# Designing an antibody Fv against the Rieske subunit

The target was the Rieske iron-sulfur subunit of the cytochrome bc1 complex.

Target sequence: MTTRATRRTVLLASGAVALAVGCGSEDGGAGTPSDTAEGGGTPGQELLPVADVPVGGGRVLQAEEIVVTQPEEGEFKAFSAVCTHQRCLVSEVADGTINCPCHGSRFRVADGSVERGPATRPLPEERITVDGNTVRRA

Starting Fv, numbered sequentially along each chain: VH: QVQLQQPGAELVKPGASVKLSCKASGYTFDDSDSHWVKQRPGRGLEWIGRIHFLTDDIAYNEKFKSKATLQVDKPSSTAYMQLSSLTSEDSAVYYCARTASPEYYGFGYWGQGTTLTVSS VL: QAVVTQESALTTSPGETVTLTCRSSTGAVTRINYANWVQEKPDHLFTGLIGGTSNRIPGVPARFSGSLIGDKAALTITGGQTEDEAIYFCALMYKRFWVFGGGTKLTVL

Predicted starting complex, target first:
Amino acid sequence: MTTRATRRTVLLASGAVALAVGCGSEDGGAGTPSDTAEGGGTPGQELLPVADVPVGGGRVLQAEEIVVTQPEEGEFKAFSAVCTHQRCLVSEVADGTINCPCHGSRFRVADGSVERGPATRPLPEERITVDGNTVRRA
Amino acid sequence: QVQLQQPGAELVKPGASVKLSCKASGYTFDDSDSHWVKQRPGRGLEWIGRIHFLTDDIAYNEKFKSKATLQVDKPSSTAYMQLSSLTSEDSAVYYCARTASPEYYGFGYWGQGTTLTVSS
Amino acid sequence: QAVVTQESALTTSPGETVTLTCRSSTGAVTRINYANWVQEKPDHLFTGLIGGTSNRIPGVPARFSGSLIGDKAALTITGGQTEDEAIYFCALMYKRFWVFGGGTKLTVL
Repeated sequence: MTTRATRRTVLLASGAVALAVGCGSEDGGAGTPSDTAEGGGTPGQELLPVADVPVGGGRVLQAEEIVVTQPEEGEFKAFSAVCTHQRCLVSEVADGTINCPCHGSRFRVADGSVERGPATRPLPEERITVDGNTVRRA
Repeated sequence: QVQLQQPGAELVKPGASVKLSCKASGYTFDDSDSHWVKQRPGRGLEWIGRIHFLTDDIAYNEKFKSKATLQVDKPSSTAYMQLSSLTSEDSAVYYCARTASPEYYGFGYWGQGTTLTVSS
Repeated sequence: QAVVTQESALTTSPGETVTLTCRSSTGAVTRINYANWVQEKPDHLFTGLIGGTSNRIPGVPARFSGSLIGDKAALTITGGQTEDEAIYFCALMYKRFWVFGGGTKLTVL
């Protein structure tokens, strides 16, 4: 019953994670429509150890432009780290939100939805898998 | 063509306050930041702070937090910086700078600066 | 408090490529520092060149490019010209606050 859960549960548990891999909605980039998901990284790329993702929090991976969250223990999600307001990179995850330093937008760790503007659109979801003790780009 | 117009000079007495202005023309996007920068002779540039025209979100350099107050007036496309309790240390050239495009956070367009002289 | 360090002076010749660097005291410069490059010409004439590490401000000549090289932000002038003689400042953002470097005086001989 639980044997299939480790690698696929992260995708299923997030529901919205079905949004896909490298959903480089062009709106999630530098504000130009040409920012596509095709530059969203290499499938299978190791992102970080599971142990490095705080429960109820997350970790921003600057080079990969991805934020990985753990809203509840064992539930992992990922979003573009590119703020939907003016394409600044989010810099921290604190107190249940993913925080953009430029103008103070905040996004919820659970689903990337806007908690505080000026951003009006959620962070695009990124597809990930959990392979043993490692979070990987799907 | 974007121009940021600042008064060329201001002469004020110690202990007074002054309100410096920066009026944009040819600039149509208001989801942008207005920055203020201090330059003294032989010293580099010091970032004072910025204010976002649309949201009024403000960030200050801690060094200037009790010295400067930033404001904007959207109808006139004008940013203001008030400097209080002036001393000779406040004598400098003060620049405003604006974000050049919606995609790039930073210092795209610059005014020519206001030379502030604090002298008794 | 973060300190941003640049070469104090560099000399180049017309047609040559020169690279200016911008170092952070807090560690490697990355895209979250939004490196900006600004040119100051005589009589306090400031012009933005590069924002967001590598994005050229509209109207800036293509010979100016921004990048990250190693742990630093860099401004590269490819095929420099005599009118490029100026002082070049970088600025790095730390969360919500900006710090300017001391500026690099570029001489074109």

All structures and binding outcomes here were predicted by computation, and none was measured in the laboratory.

## The loops facing target H85, P101 and H103

Step 1, heavy D31E, scored below the starting design, which remained the parent sequence, the best design so far and the basis for the next swap. In CDR-H1, D31 had rested against target H85, hydrogen-bonded to it and made a backbone hydrogen bond to target Q86. The variant could not be placed reliably, but since glutamate keeps the charge, its extra length may have been the difficulty.

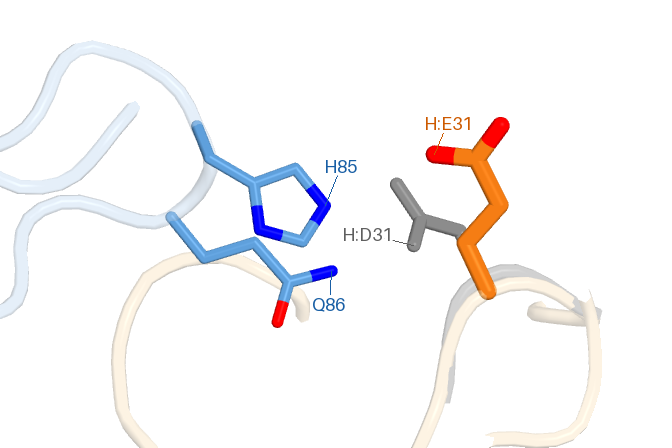
Heavy D31E is shown beside target H85 and Q86, with the old side chain gray, the new one orange and target residues blue. Dashes in these pictures mark polar contacts in a single prediction; a bond that most other predictions lack is treated as absent in the text.

Step 2 paired heavy H52N with light R96P and was expected to give a weaker binder. Heavy H52 had lain against target H103, and light R96 against target P101. Asparagine offers less surface than a histidine ring and proline restricts the backbone, but without a dependable model neither explanation could be checked.

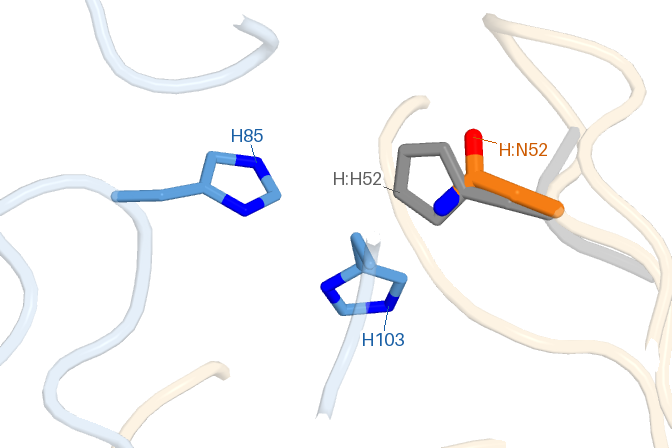
Heavy H52N is shown with target H85 and H103.

Heavy D30T, light I32L and light R96S, combined in step 3, scored below the parent sequence. Heavy D30 had made no lasting contact, whereas light I32 had met target Q62 and L89, and light R96 target P101. Altered packing by the light chain was a plausible cause, although the new contacts were uncertain.

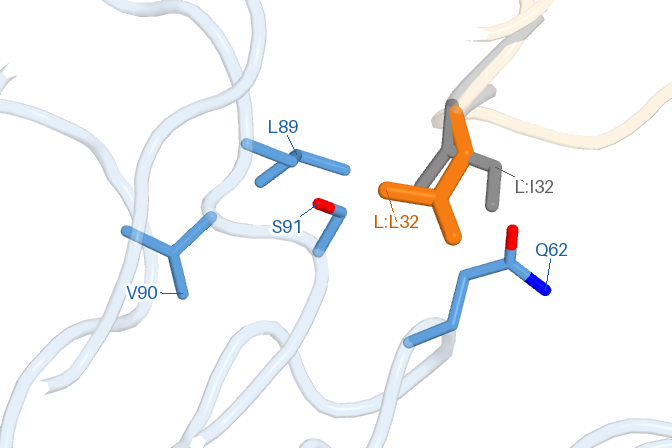
Light I32L appears among target Q62, L89, V90 and S91.

Step 4 introduced heavy D31N and light R96Y, giving a predicted weaker binder. The first swap removed a negative charge beside target H85, and the second replaced the flexible side chain at target P101 with a ring. No clear binding arrangement emerged to separate their effects.

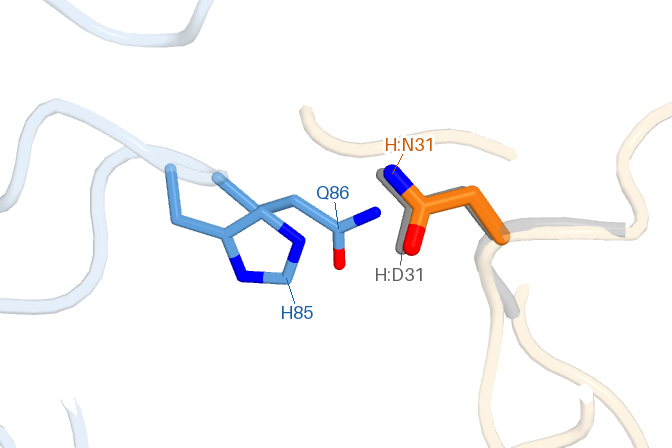
Heavy D31N is drawn beside target H85 and Q86.

In step 5, heavy F29Y with light K95A scored below the parent sequence. The original residues had only grazed target Q86 and P101, respectively, and the variant's placement was unresolved, so the contacts did not explain the result.

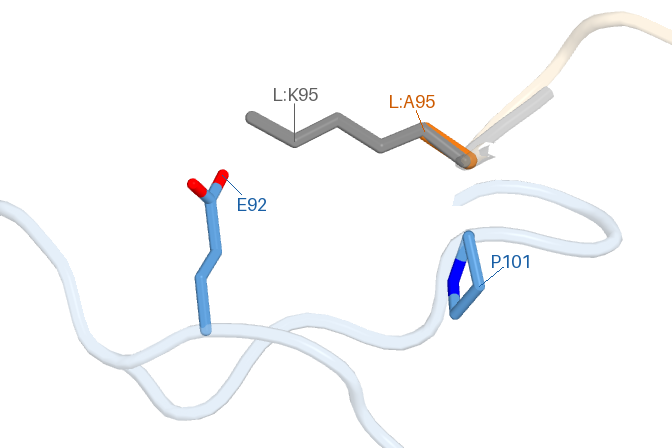
Light K95A is shown with target E92 and P101.

Step 6 combined heavy D31E, heavy D57L and light I32G, and weaker binding was expected. These positions had touched target H85 and Q86, H103, and Q62 and L89, respectively. No trustworthy complex was obtained, and because D31E had been unfavorable alone, little could be learned about the other swaps.

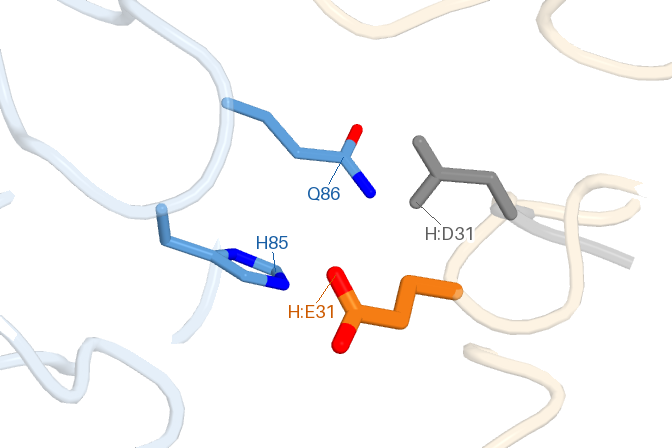
Heavy D31E appears with target H85 and Q86.

## CDR-H2 and the target loop around C102

Step 7, heavy R50P with light I32M, scored below the parent sequence. Heavy R50 had donated a hydrogen bond to the backbone of target C102, which proline cannot do. Methionine also changed the shape presented to target Q62 and L89, though where it settled was unclear.

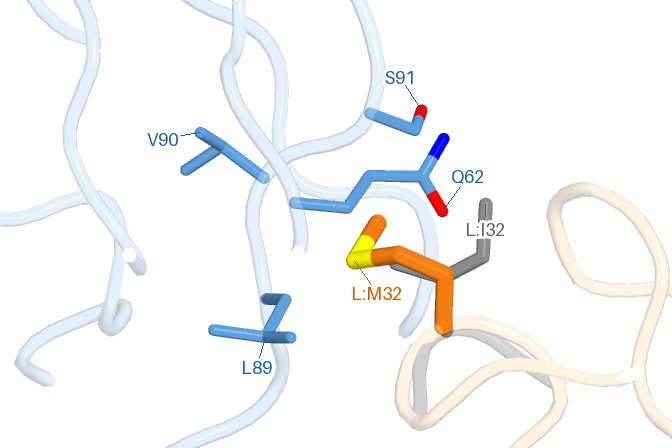
Light I32M is drawn with target Q62, L89, V90 and S91.

Heavy R50S, heavy P102I and light R31H made step 8 a predicted weaker binder. Heavy P102 had only brushed target Q86, but heavy R50 had bonded to target C102 and light R31 had formed a salt bridge with target E65. The shorter replacements for the arginines probably could not reach those partners, although the model was too uncertain to show this.

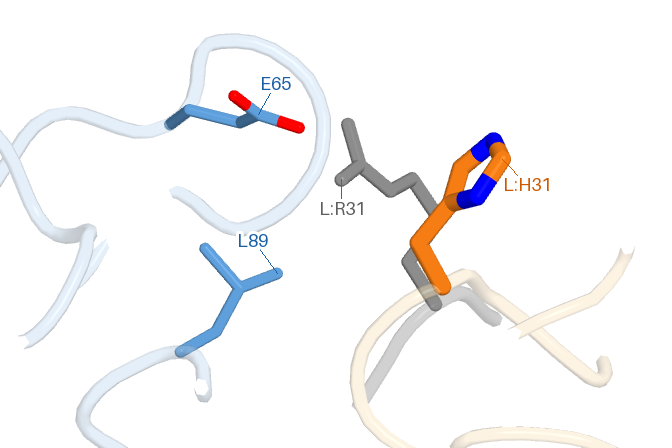
Light R31H is shown beside target E65 and L89.

Step 9 made heavy R50Y alone and scored below the parent sequence, still the starting design. Its geometry was also unreliable. Tyrosine, serine and proline all lack arginine's long, flexible hydrogen-bond donor, suggesting that the bond to target C102 helped anchor the starting arrangement.

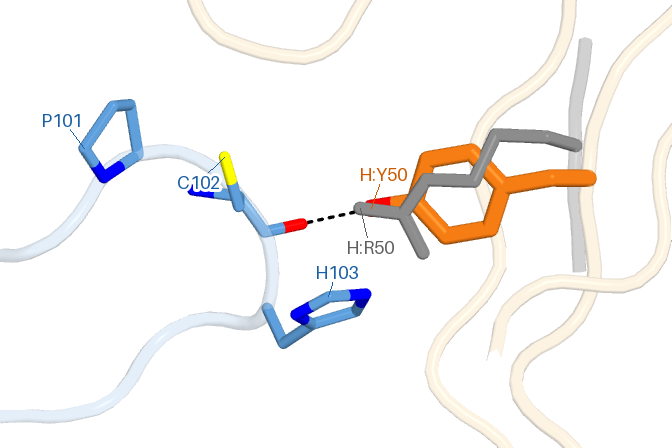
Heavy R50Y appears with target P101, C102 and H103.

Step 10 joined heavy H52L to light R96Q, and the result was expected to be a stronger binder. Heavy L52 kept the contact with target H103 and also lay against H85. Where light R96 had simply leaned on target P101, Q96 formed a backbone-to-backbone hydrogen bond with it and touched target H103. Leucine's nonpolar surface may have suited the histidine rings, and glutamine may have let CDR-L3 settle closer, but neither swap was tested alone.

The Fv also shifted. Heavy P102 reached target R87, heavy Y105 hydrogen-bonded to target H103, and light R31 bonded to the backbone of target Q62. Heavy T55 left target P118, and light I32 left target L89. Both swaps were carried forward.

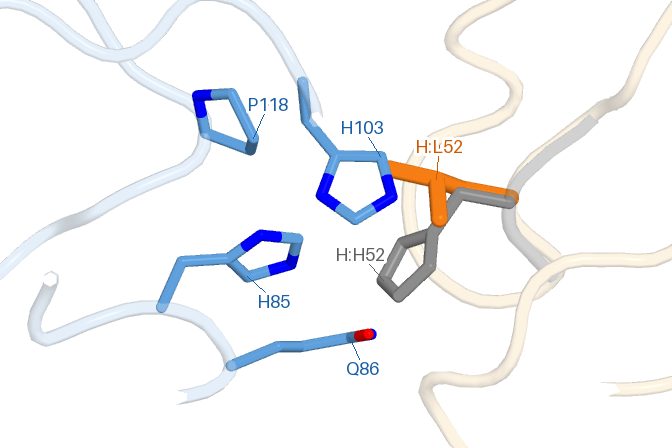
Heavy H52L is shown among target H85, Q86, H103 and P118.

## CDR-L1 and the surface around target L89

In step 11, heavy D56G with light I32A scored below the new parent sequence. Heavy position 56 had no stable contact before or after. Light I32 had rested on target Q62 and S91, whereas alanine scarcely reached Q62. The Fv moved, undoing the contacts that heavy P102, heavy Y105 and light R31 had just gained. A lone methyl group was probably too small to support this edge.

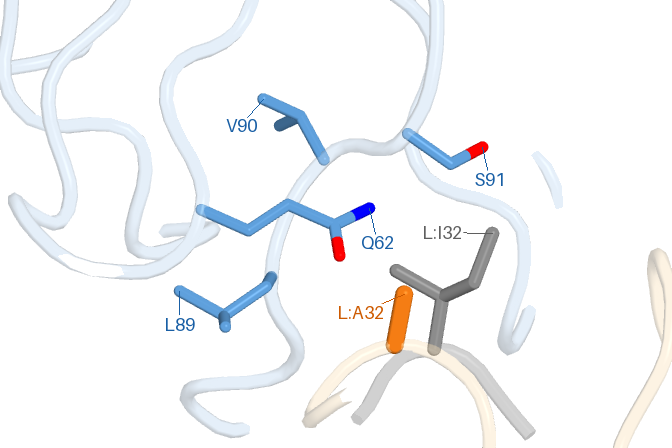
Light I32A is drawn with target Q62, L89, V90 and S91.

In step 12, heavy D56G with light I32V and light T53A scored above the parent sequence. As the Fv shifted, light V32 retained target S91 and exchanged Q62 for L89, a natural partner for a branched hydrocarbon. Neither heavy position 56 nor light position 53 steadily touched the target, before or after. Valine was therefore the likeliest contributor, though indirect effects of the others remained possible. All three swaps were kept.

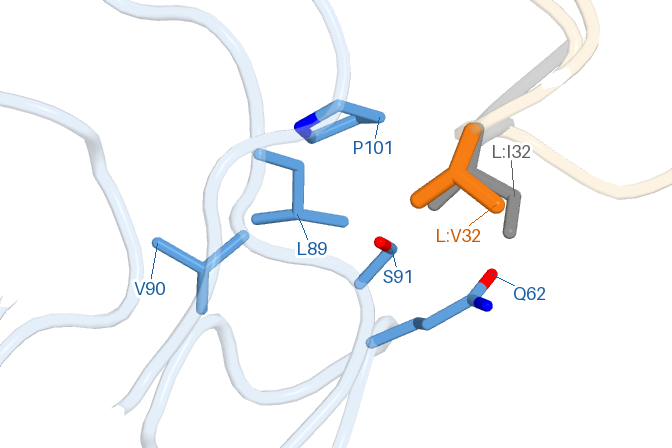
Light I32V appears with target Q62, L89, V90, S91 and P101.

## CDR-L3 and the neighboring polar contacts

Step 13, heavy D33S with light K95M, was expected to produce a far weaker binder. Heavy D33 had packed against target H103 and hydrogen-bonded to it, while light K95 had by now formed a salt bridge with target E92. Serine lacks aspartate's reach and charge, and methionine cannot form an ion pair. With no reliable structure, this step could not apportion the loss.

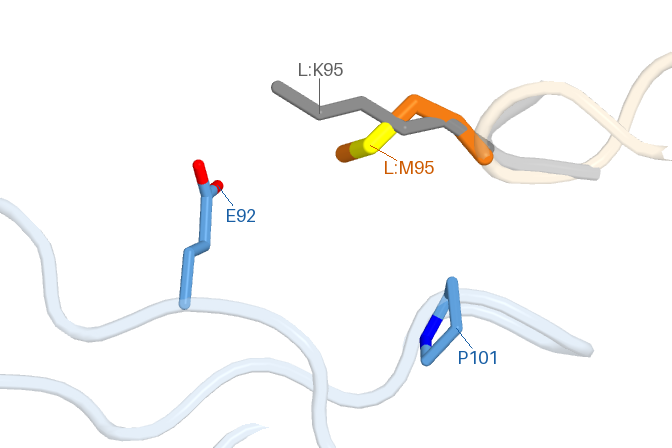
Light K95M is shown with target E92 and P101.

Light R31V and light K95A, in step 14, scored far below the parent sequence. R31 had paired with the charge of target E65, lain along E65 and L89, and bonded to the backbone of Q62. Valine merely rested on Q62. Light A95 lost the bridge to target E92 and only skimmed P101. Light T30 also lost its hydrogen bond to target Q62, and light V32 its contact with L89, suggesting that the arginine had helped position its loop.

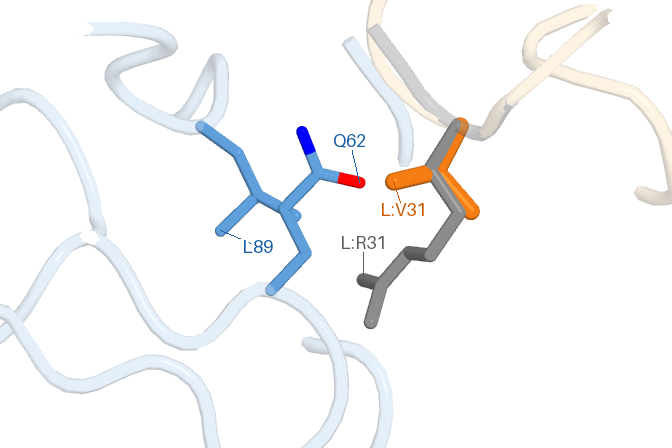
Light R31V is drawn beside target Q62 and L89.

Step 15 made light K95N alone, yielding a predicted stronger binder that became the parent sequence. Asparagine gave up the salt bridge to target E92 and made only glancing contact with target C100 and P101, so the contacts did not explain the gain. The bridge was evidently dispensable, however, which pointed toward heavy D33S and light R31V as the likelier causes of the preceding losses.

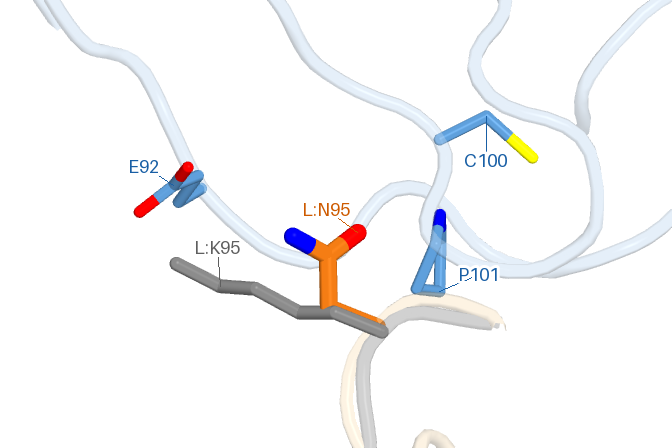
Light K95N appears with target E92, C100 and P101.

Step 16 combined heavy D31E, light V32G and light Q96R and scored far below the parent sequence. Heavy E31 kept the hydrogen bond to target H85 but lost the backbone bond to Q86. Light G32 gave up valine's packing on target L89 and S91, only brushing Q62 and L89. Light R96 leaned on target P101 without the backbone bond or the H103 contact.

In the shifted complex, heavy R50 gained a bond to the backbone of target C102 while heavy Y105 lost one. Heavy P102 parted from target Q86, and light T30 lost its bond to target Q62. No single swap could be blamed for such widespread changes.

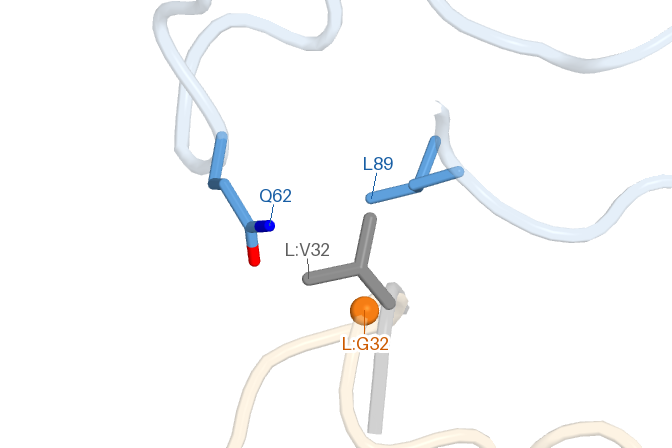
Light V32G is shown beside target Q62 and L89.

## The interface as a whole

The best design came from step 15 and scored far above the start, with a confidently modelled interface. It carried heavy H52L and D56G, together with light I32V, T53A, K95N and R96Q.

Final sequence: VH: QVQLQQPGAELVKPGASVKLSCKASGYTFDDSDSHWVKQRPGRGLEWIGRILFLTGDIAYNEKFKSKATLQVDKPSSTAYMQLSSLTSEDSAVYYCARTASPEYYGFGYWGQGTTLTVSS VL: QAVVTQESALTTSPGETVTLTCRSSTGAVTRVNYANWVQEKPDHLFTGLIGGASNRIPGVPARFSGSLIGDKAALTITGGQTEDEAIYFCALMYNQFWVFGGGTKLTVL

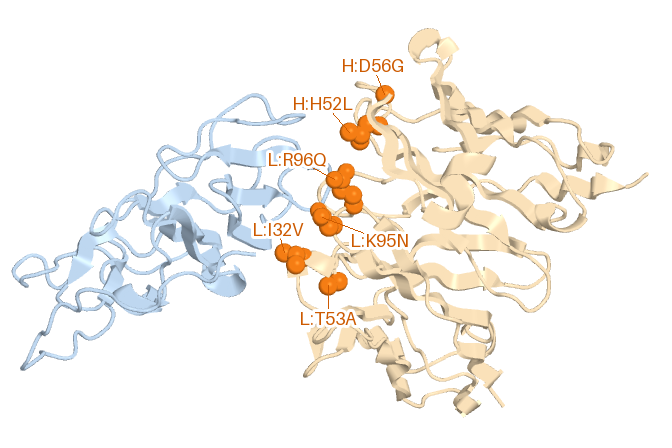
The final complex is shown with the target pale blue, the binder pale orange and side chains that differ from the start as orange spheres.

The predictions favored short acidic side chains at heavy 31 and 33, hydrogen-bonding to target H85 and H103. They also favored, as a pair, leucine at heavy 52 and glutamine at light 96, both against target H103. Heavy Y105 and light Y34 covered target C88 and C102, and light M93 met P101 and C102, although these three were never varied.

At the light-chain edge, the preferred residues were a long, positive arginine at 31 for target E65, a compact hydrophobic valine at 32 for target L89 and S91, and asparagine over lysine at 95. The predictions argued against glutamate at heavy 31 and, at least in the starting arrangement, against replacing heavy R50. On the less direct evidence of combined swaps, they also discouraged removing heavy D33 or light R31, or shrinking light 32 to alanine or glycine.